Changing a nanobody against RuvC

Target, the crossover junction endodeoxyribonuclease RuvC from a candidate division WOR-3 bacterium: MRILGLDPGIARTGYAFIENGKCLSFGIIKTDKNKSLNERIFFIVKKIEKLINNKKPQFCVIETFFFKLTTAKSIIFSLHLRGAIFYLLTKKKIPVVEVTPTKVKLAICGNGRAAKRQIKYMIKKIFNLEDRLNEDSADALAVAYTGYKEIQTEHYLKK

Starting nanobody: QVQLVESGGGPVEAGGSLRLSCAASGRTDDILALAWFRQAPGKEREFLSVLFLSPDFTSIADSVKGRFTMSRDPAKITVYLQMNGLKPEDTAVYYCAARRSYFLGSIRDASGYDDWGQGTQVTVSS

The site centers on the target's Val96–Glu98 strand, with Pro95, Phe59 and helical Phe86 and Ile151 nearby. The binder meets it mainly through its CDR2 and CDR3 loops. Residues are numbered sequentially along each chain, not by an antibody scheme. Every structure and outcome here is a computer prediction, not a laboratory measurement.

Each candidate makes changes to the baseline, the best binder so far.

Q: What do Y102L and R108H do in CDR3?

A: The candidate underperforms in silico, and the model cannot place it reliably. Binder Tyr102 lies against target Lys93 and Pro95, and binder Arg108 hydrogen-bonds to the backbone of target Glu150. Shorter replacements may reach neither patch.

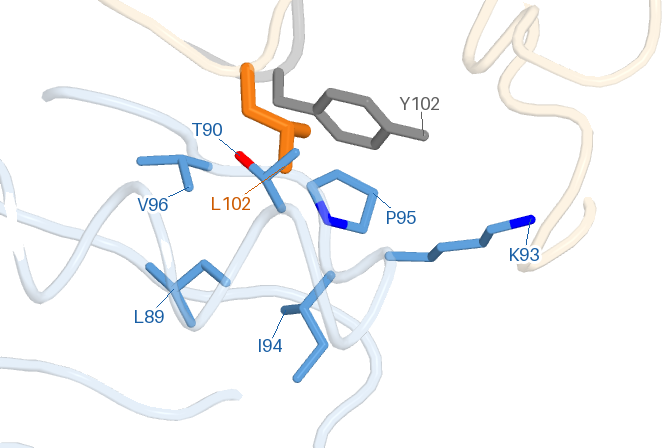
Y102L near target Lys93, Pro95 and Val96, with the old side chain gray, the new one orange and target residues blue. In every panel, a dashed line is a polar contact in that particular model; the text follows the consensus of the predictions, so the two can differ.

Q: How do L104F and R108L fare?

A: They underperform in silico, leaving the docking uncertain. Binder Leu104 nestles against target Pro95, Val96 and Val97, where a ring may fit poorly. Leucine also cannot supply binder Arg108's side-chain hydrogen bonding.

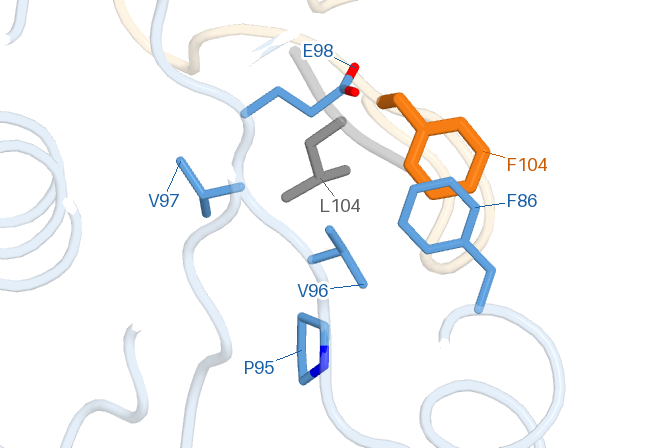
L104F beside target Pro95, Val96 and Val97.

Q: What about F52N, T58L and F103L?

A: This trio underperforms in silico, with no dependable placement. Binder Phe52 touches target Phe59, and binder Phe103 covers target Phe86, Val96 and Glu98. Losing both rings plausibly costs nonpolar contact, while binder Thr58 only grazes the target.

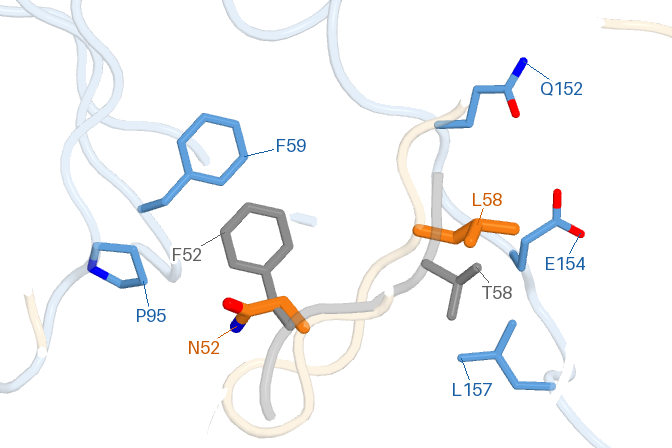
T58L and F52N with target Phe59, Pro95 and Glu154.

Q: And F103L paired with I107Q?

A: The pair underperforms in silico, and its position is unresolved. Besides shrinking binder Phe103, it puts a polar amide where binder Ile107 meets target Glu150 and Ile151. Either could be responsible.

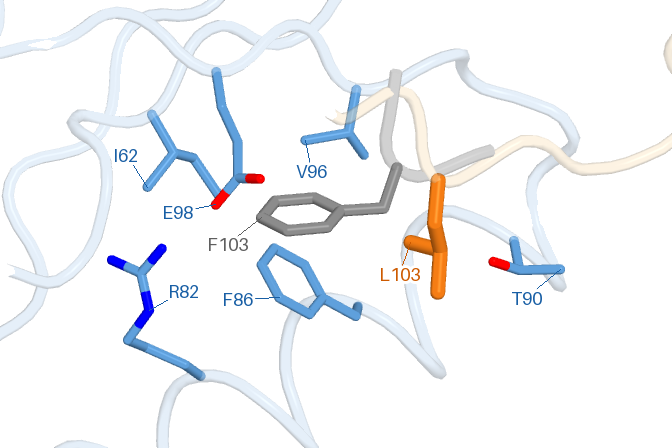
F103L near target Phe86, Val96 and Glu98.

Q: What follows from F52Y, S59F and F103L?

A: In silico the candidate underperforms, without a trustworthy arrangement. Phenylalanine cannot reproduce binder Ser59's hydrogen bonds to the backbone of target Ile151 and Gln152. F103L recurs in these setbacks, but never alone.

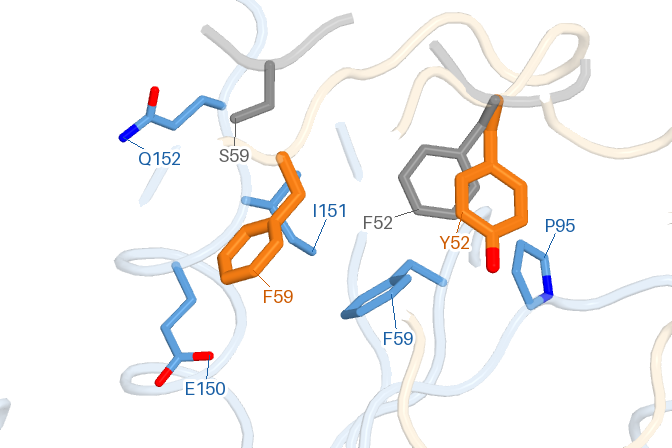
S59F and F52Y with target Phe59, Ile151 and Gln152.

Q: How does the binder respond to L32A in CDR1 and P55A in CDR2?

A: It outperforms the baseline in silico by a wide margin, and both changes are kept. Binder Ala32 gives up leucine's contact with target Pro95. Binder Ala55 retains proline's contacts with target Gln58, Phe59 and Pro95 and adds a backbone hydrogen bond to Gln58, perhaps because alanine has the backbone NH that proline lacks.

The binder also shifts: its Phe52 moves from target Phe59 to Pro95, and its Ser54 hydrogen-bonds to the backbone of target Lys93. Smaller side chains may allow this reseating, though neither earns the credit alone.

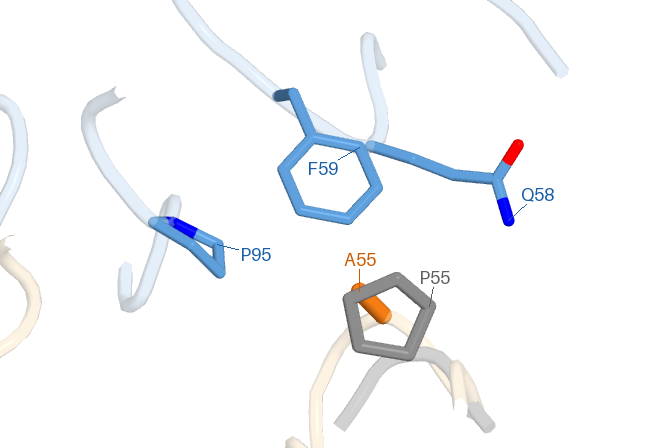
P55A beside target Gln58, Phe59 and Pro95.

Q: What comes of F57Y and G105K?

A: They outperform the baseline in silico and are carried forward. Binder Tyr57 keeps a ring against target Phe59 and Ile151 but leaves Leu157. Binder Lys105 loses glycine's backbone hydrogen bond to target Tyr156 and finds no lasting partner. These contacts do not explain the gain.

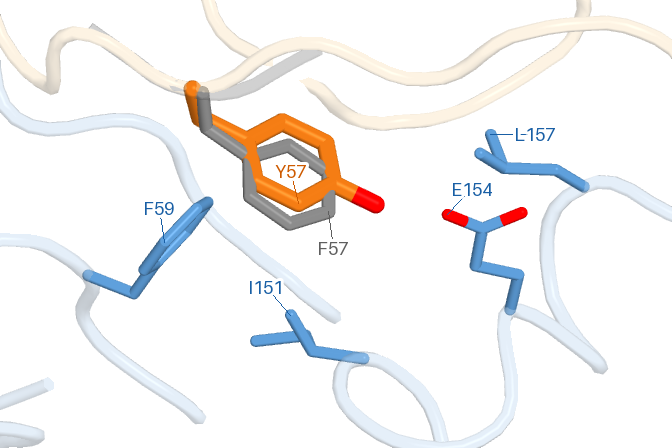
F57Y with target Phe59, Ile151 and Leu157.

Q: Where do T58I and K105D lead?

A: To a candidate that underperforms in silico. Binder Thr58 only brushes target Glu154, and neither new residue holds the target, nor does binder Lys105. The charge reversal might matter, but the contacts offer no explanation.

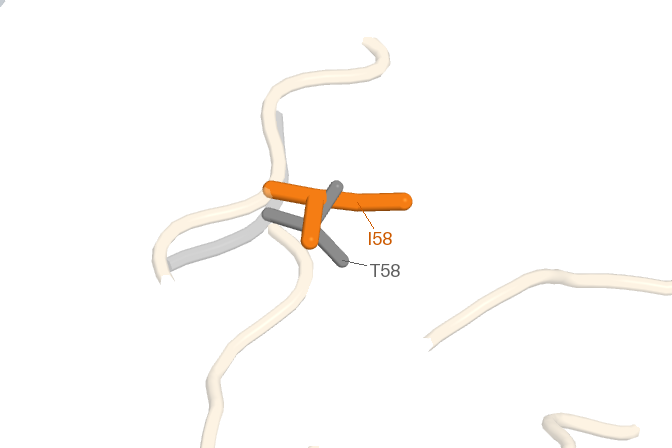
T58I, with no target residue close enough to draw.

Q: What happens with F103L and L104R?

A: The candidate underperforms severely in silico and docks differently. Binder Leu103 still reaches target Phe86, Val96 and Glu98. Binder Arg104, however, trades leucine's contacts with target Phe59, Pro95, Val97 and Tyr156, and its backbone pairing with Val96, for a backbone hydrogen bond to Glu98. A charged group probably suits that hydrophobic patch poorly.

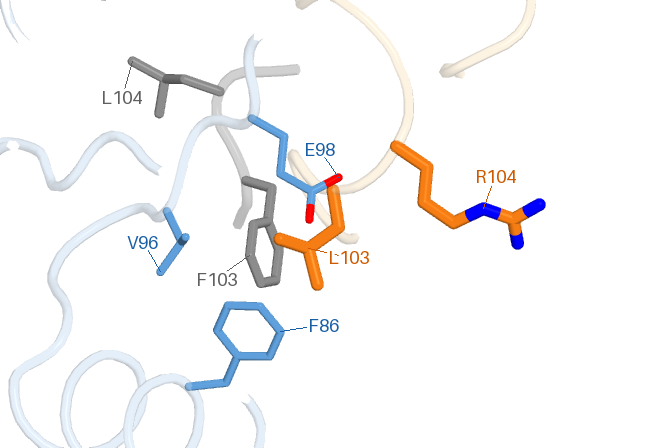
L104R and F103L near target Phe86, Val96 and Glu98, with the old binder laid onto the new pose.

Q: Suppose Y102E accompanies L104R?

A: The pair heavily underperforms in silico, and no convincing complex emerges. Baseline Tyr102 spreads across target Thr90, Lys93, Ile94 and Pro95, and, like binder Leu104, pairs its backbone with target Val96. Charges at both positions likely disrupt the nonpolar contact surrounding that pairing.

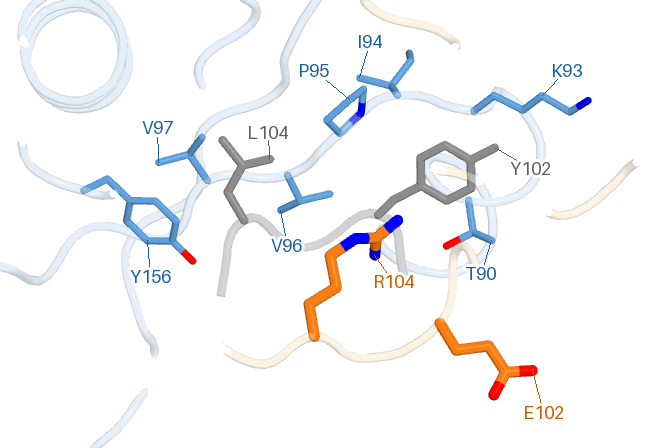
L104R and Y102E near target Pro95, Val96 and Val97, with the candidate laid onto the earlier design's pose.

Q: What is the effect of F52V, A55R and Y102Q?

A: A large drop: the candidate underperforms in silico and cannot be placed with confidence. Binder Phe52, Ala55 and Tyr102 all touch target Pro95. Removing two rings and inserting a long, charged arginine may spoil the fit around it.

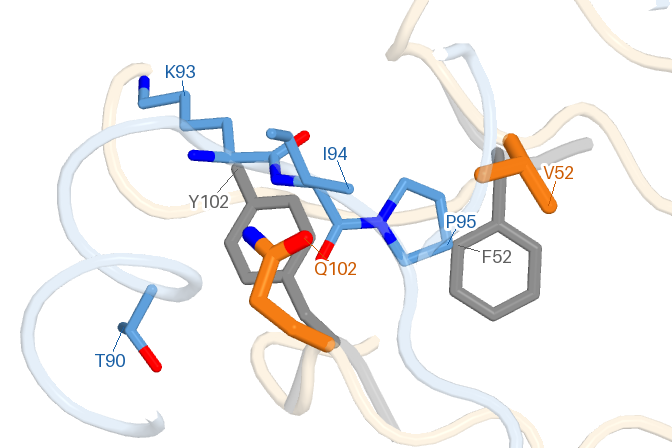
Y102Q and F52V near target Thr90, Lys93 and Pro95.

Q: How do F52I, T58I and R100Y compare?

A: Together they outperform the baseline in silico, and all three stay. Binder Ile52 touches both target Phe59 and Pro95, where phenylalanine reaches only Pro95, so its branched shape may fit better. Binder Ile58 and Tyr100 make no persistent target contact, and their contribution is unclear. Binder Asp29 gains a backbone hydrogen bond to target Lys93, while binder Ala55 leaves target Pro95 and binder Phe103 leaves target Glu98.

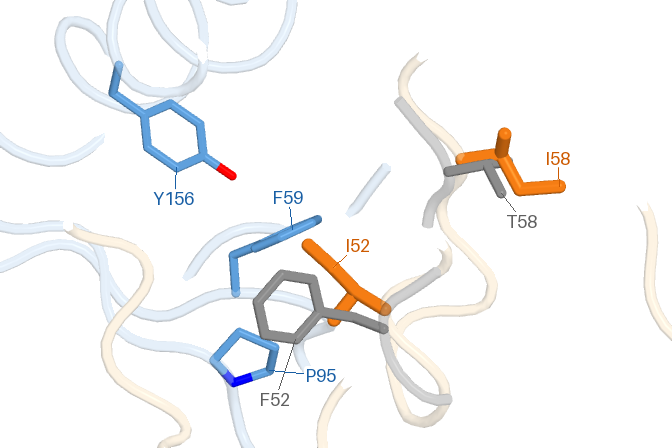
F52I and T58I with target Phe59, Pro95 and Tyr156.

Q: What do S59N and R108I bring?

A: The candidate roughly matches the baseline in silico and is not adopted. Binder Ser59's hydrogen bond and Arg108's salt bridge to target Glu154 disappear, and both replacements rest against target Leu157. Salt bridges from binder Asp62 to target Lys158 and binder Lys65 to target Glu154 also go. This polar edge seems to tolerate substitution, or the new nonpolar contact compensates.

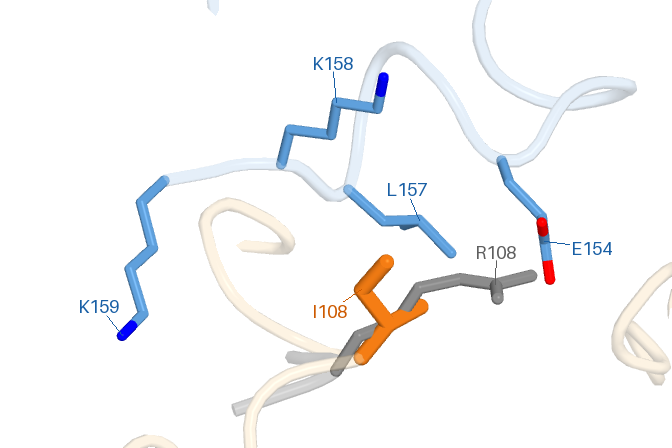
R108I near target Glu154, Leu157 and Lys158.

Q: What results from I52L, L104I and I107Y?

A: The candidate underperforms in silico. Binder Leu52 keeps target Phe59 but loses Pro95. Binder Ile104 preserves the backbone pairing with target Val96 and contact with Val97, yet misses Phe59, Pro95 and Tyr156. Binder Tyr107 loses isoleucine's hold on target Leu157. Leucine and isoleucine differ only in branching, so shape appears to matter alongside hydrophobicity.

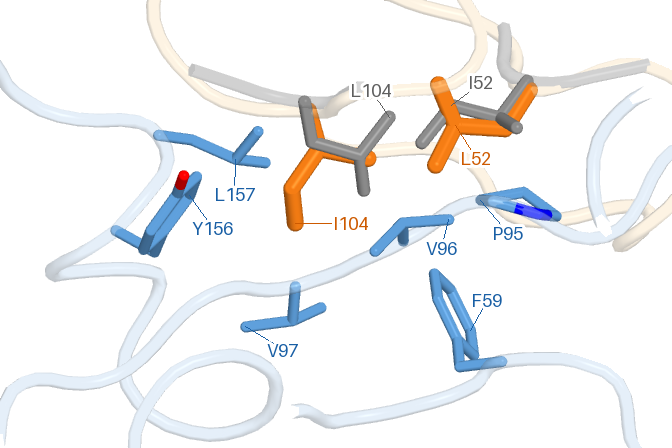
L104I and I52L with target Phe59, Pro95 and Val97.

Q: What about I52Y, A55V and L104R?

A: In silico they underperform badly, with no credible docking. Larger side chains at binder positions 52 and 55 may crowd target Phe59. Arginine again replaces binder Leu104 at the hydrophobic patch, making it a suspect, although it is never tested alone.

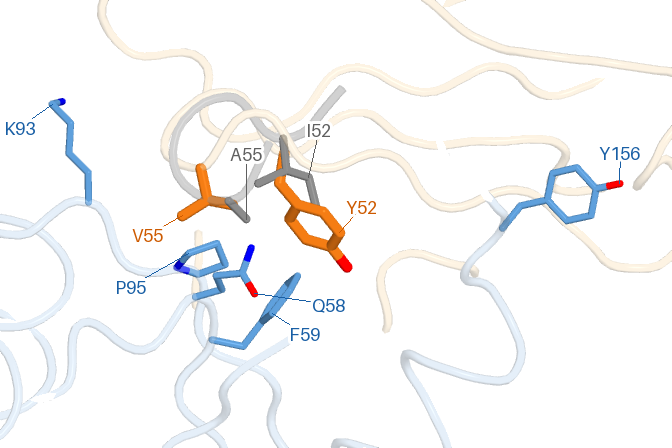
A55V and I52Y near target Gln58, Phe59 and Pro95.

Q: How do A55P, K105G and D109S turn out?

A: They underperform sharply in silico. Binder Pro55 touches target Gln58 and Pro95 but loses alanine's hydrogen bond to Gln58 and its contact with Phe59. Binder Asp29 and Ser54 also lose contacts with target Lys93. Binder Gly105 only skims the target, and Ser109 drops aspartate's faint contact with target Lys159. This fits a preference for alanine at 55, without isolating it.

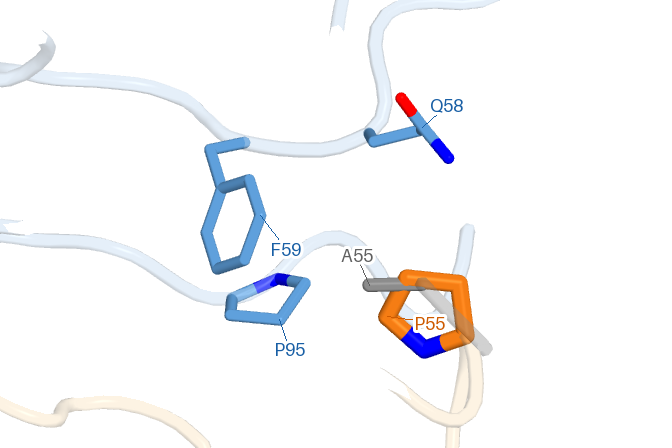
A55P beside target Gln58, Phe59 and Pro95.

The best design overall carries L32A, F52I, P55A, F57Y, T58I, R100Y and G105K. It far outperforms the start in silico, with a moderately confident predicted interface.

Its sequence: QVQLVESGGGPVEAGGSLRLSCAASGRTDDIAALAWFRQAPGKEREFLSVLILSADYISIADSVKGRFTMSRDPAKITVYLQMNGLKPEDTAVYYCAARYSYFLKSIRDASGYDDWGQGTQVTVSS

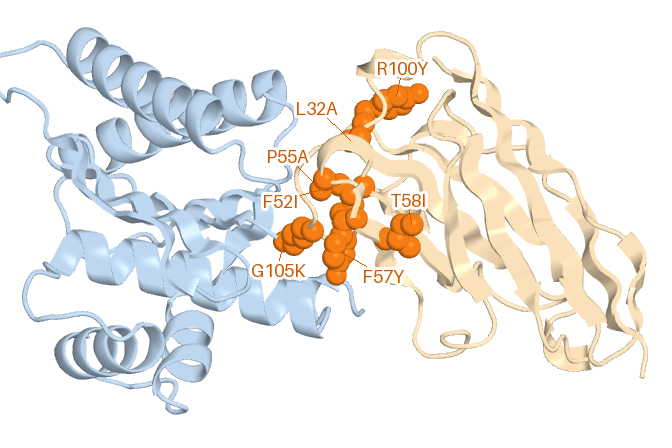
The whole final complex, with the target pale blue, the binder pale orange and side chains that differ from the start as orange spheres.

For this target, the predictions favor a nonpolar CDR3 segment whose backbone pairs with target Val96. That means aromatic binder Tyr102 over target Thr90 and Pro95, binder Phe103 against target Phe86, and binder Leu104 among target Phe59, Pro95, Val97 and Tyr156. In CDR2 they favor branched Ile52 across target Phe59 and Pro95, small Ala55 hydrogen-bonded to target Gln58, and aromatic Tyr57 against target Phe59 and Ile151. The salt bridges to target Glu154 and Lys158 look more negotiable.

The predictions discourage charge at binder positions 102 and 104, proline or bulk at 55, and assuming that leucine and isoleucine are interchangeable. Because every candidate combines changes, each preference remains an inference.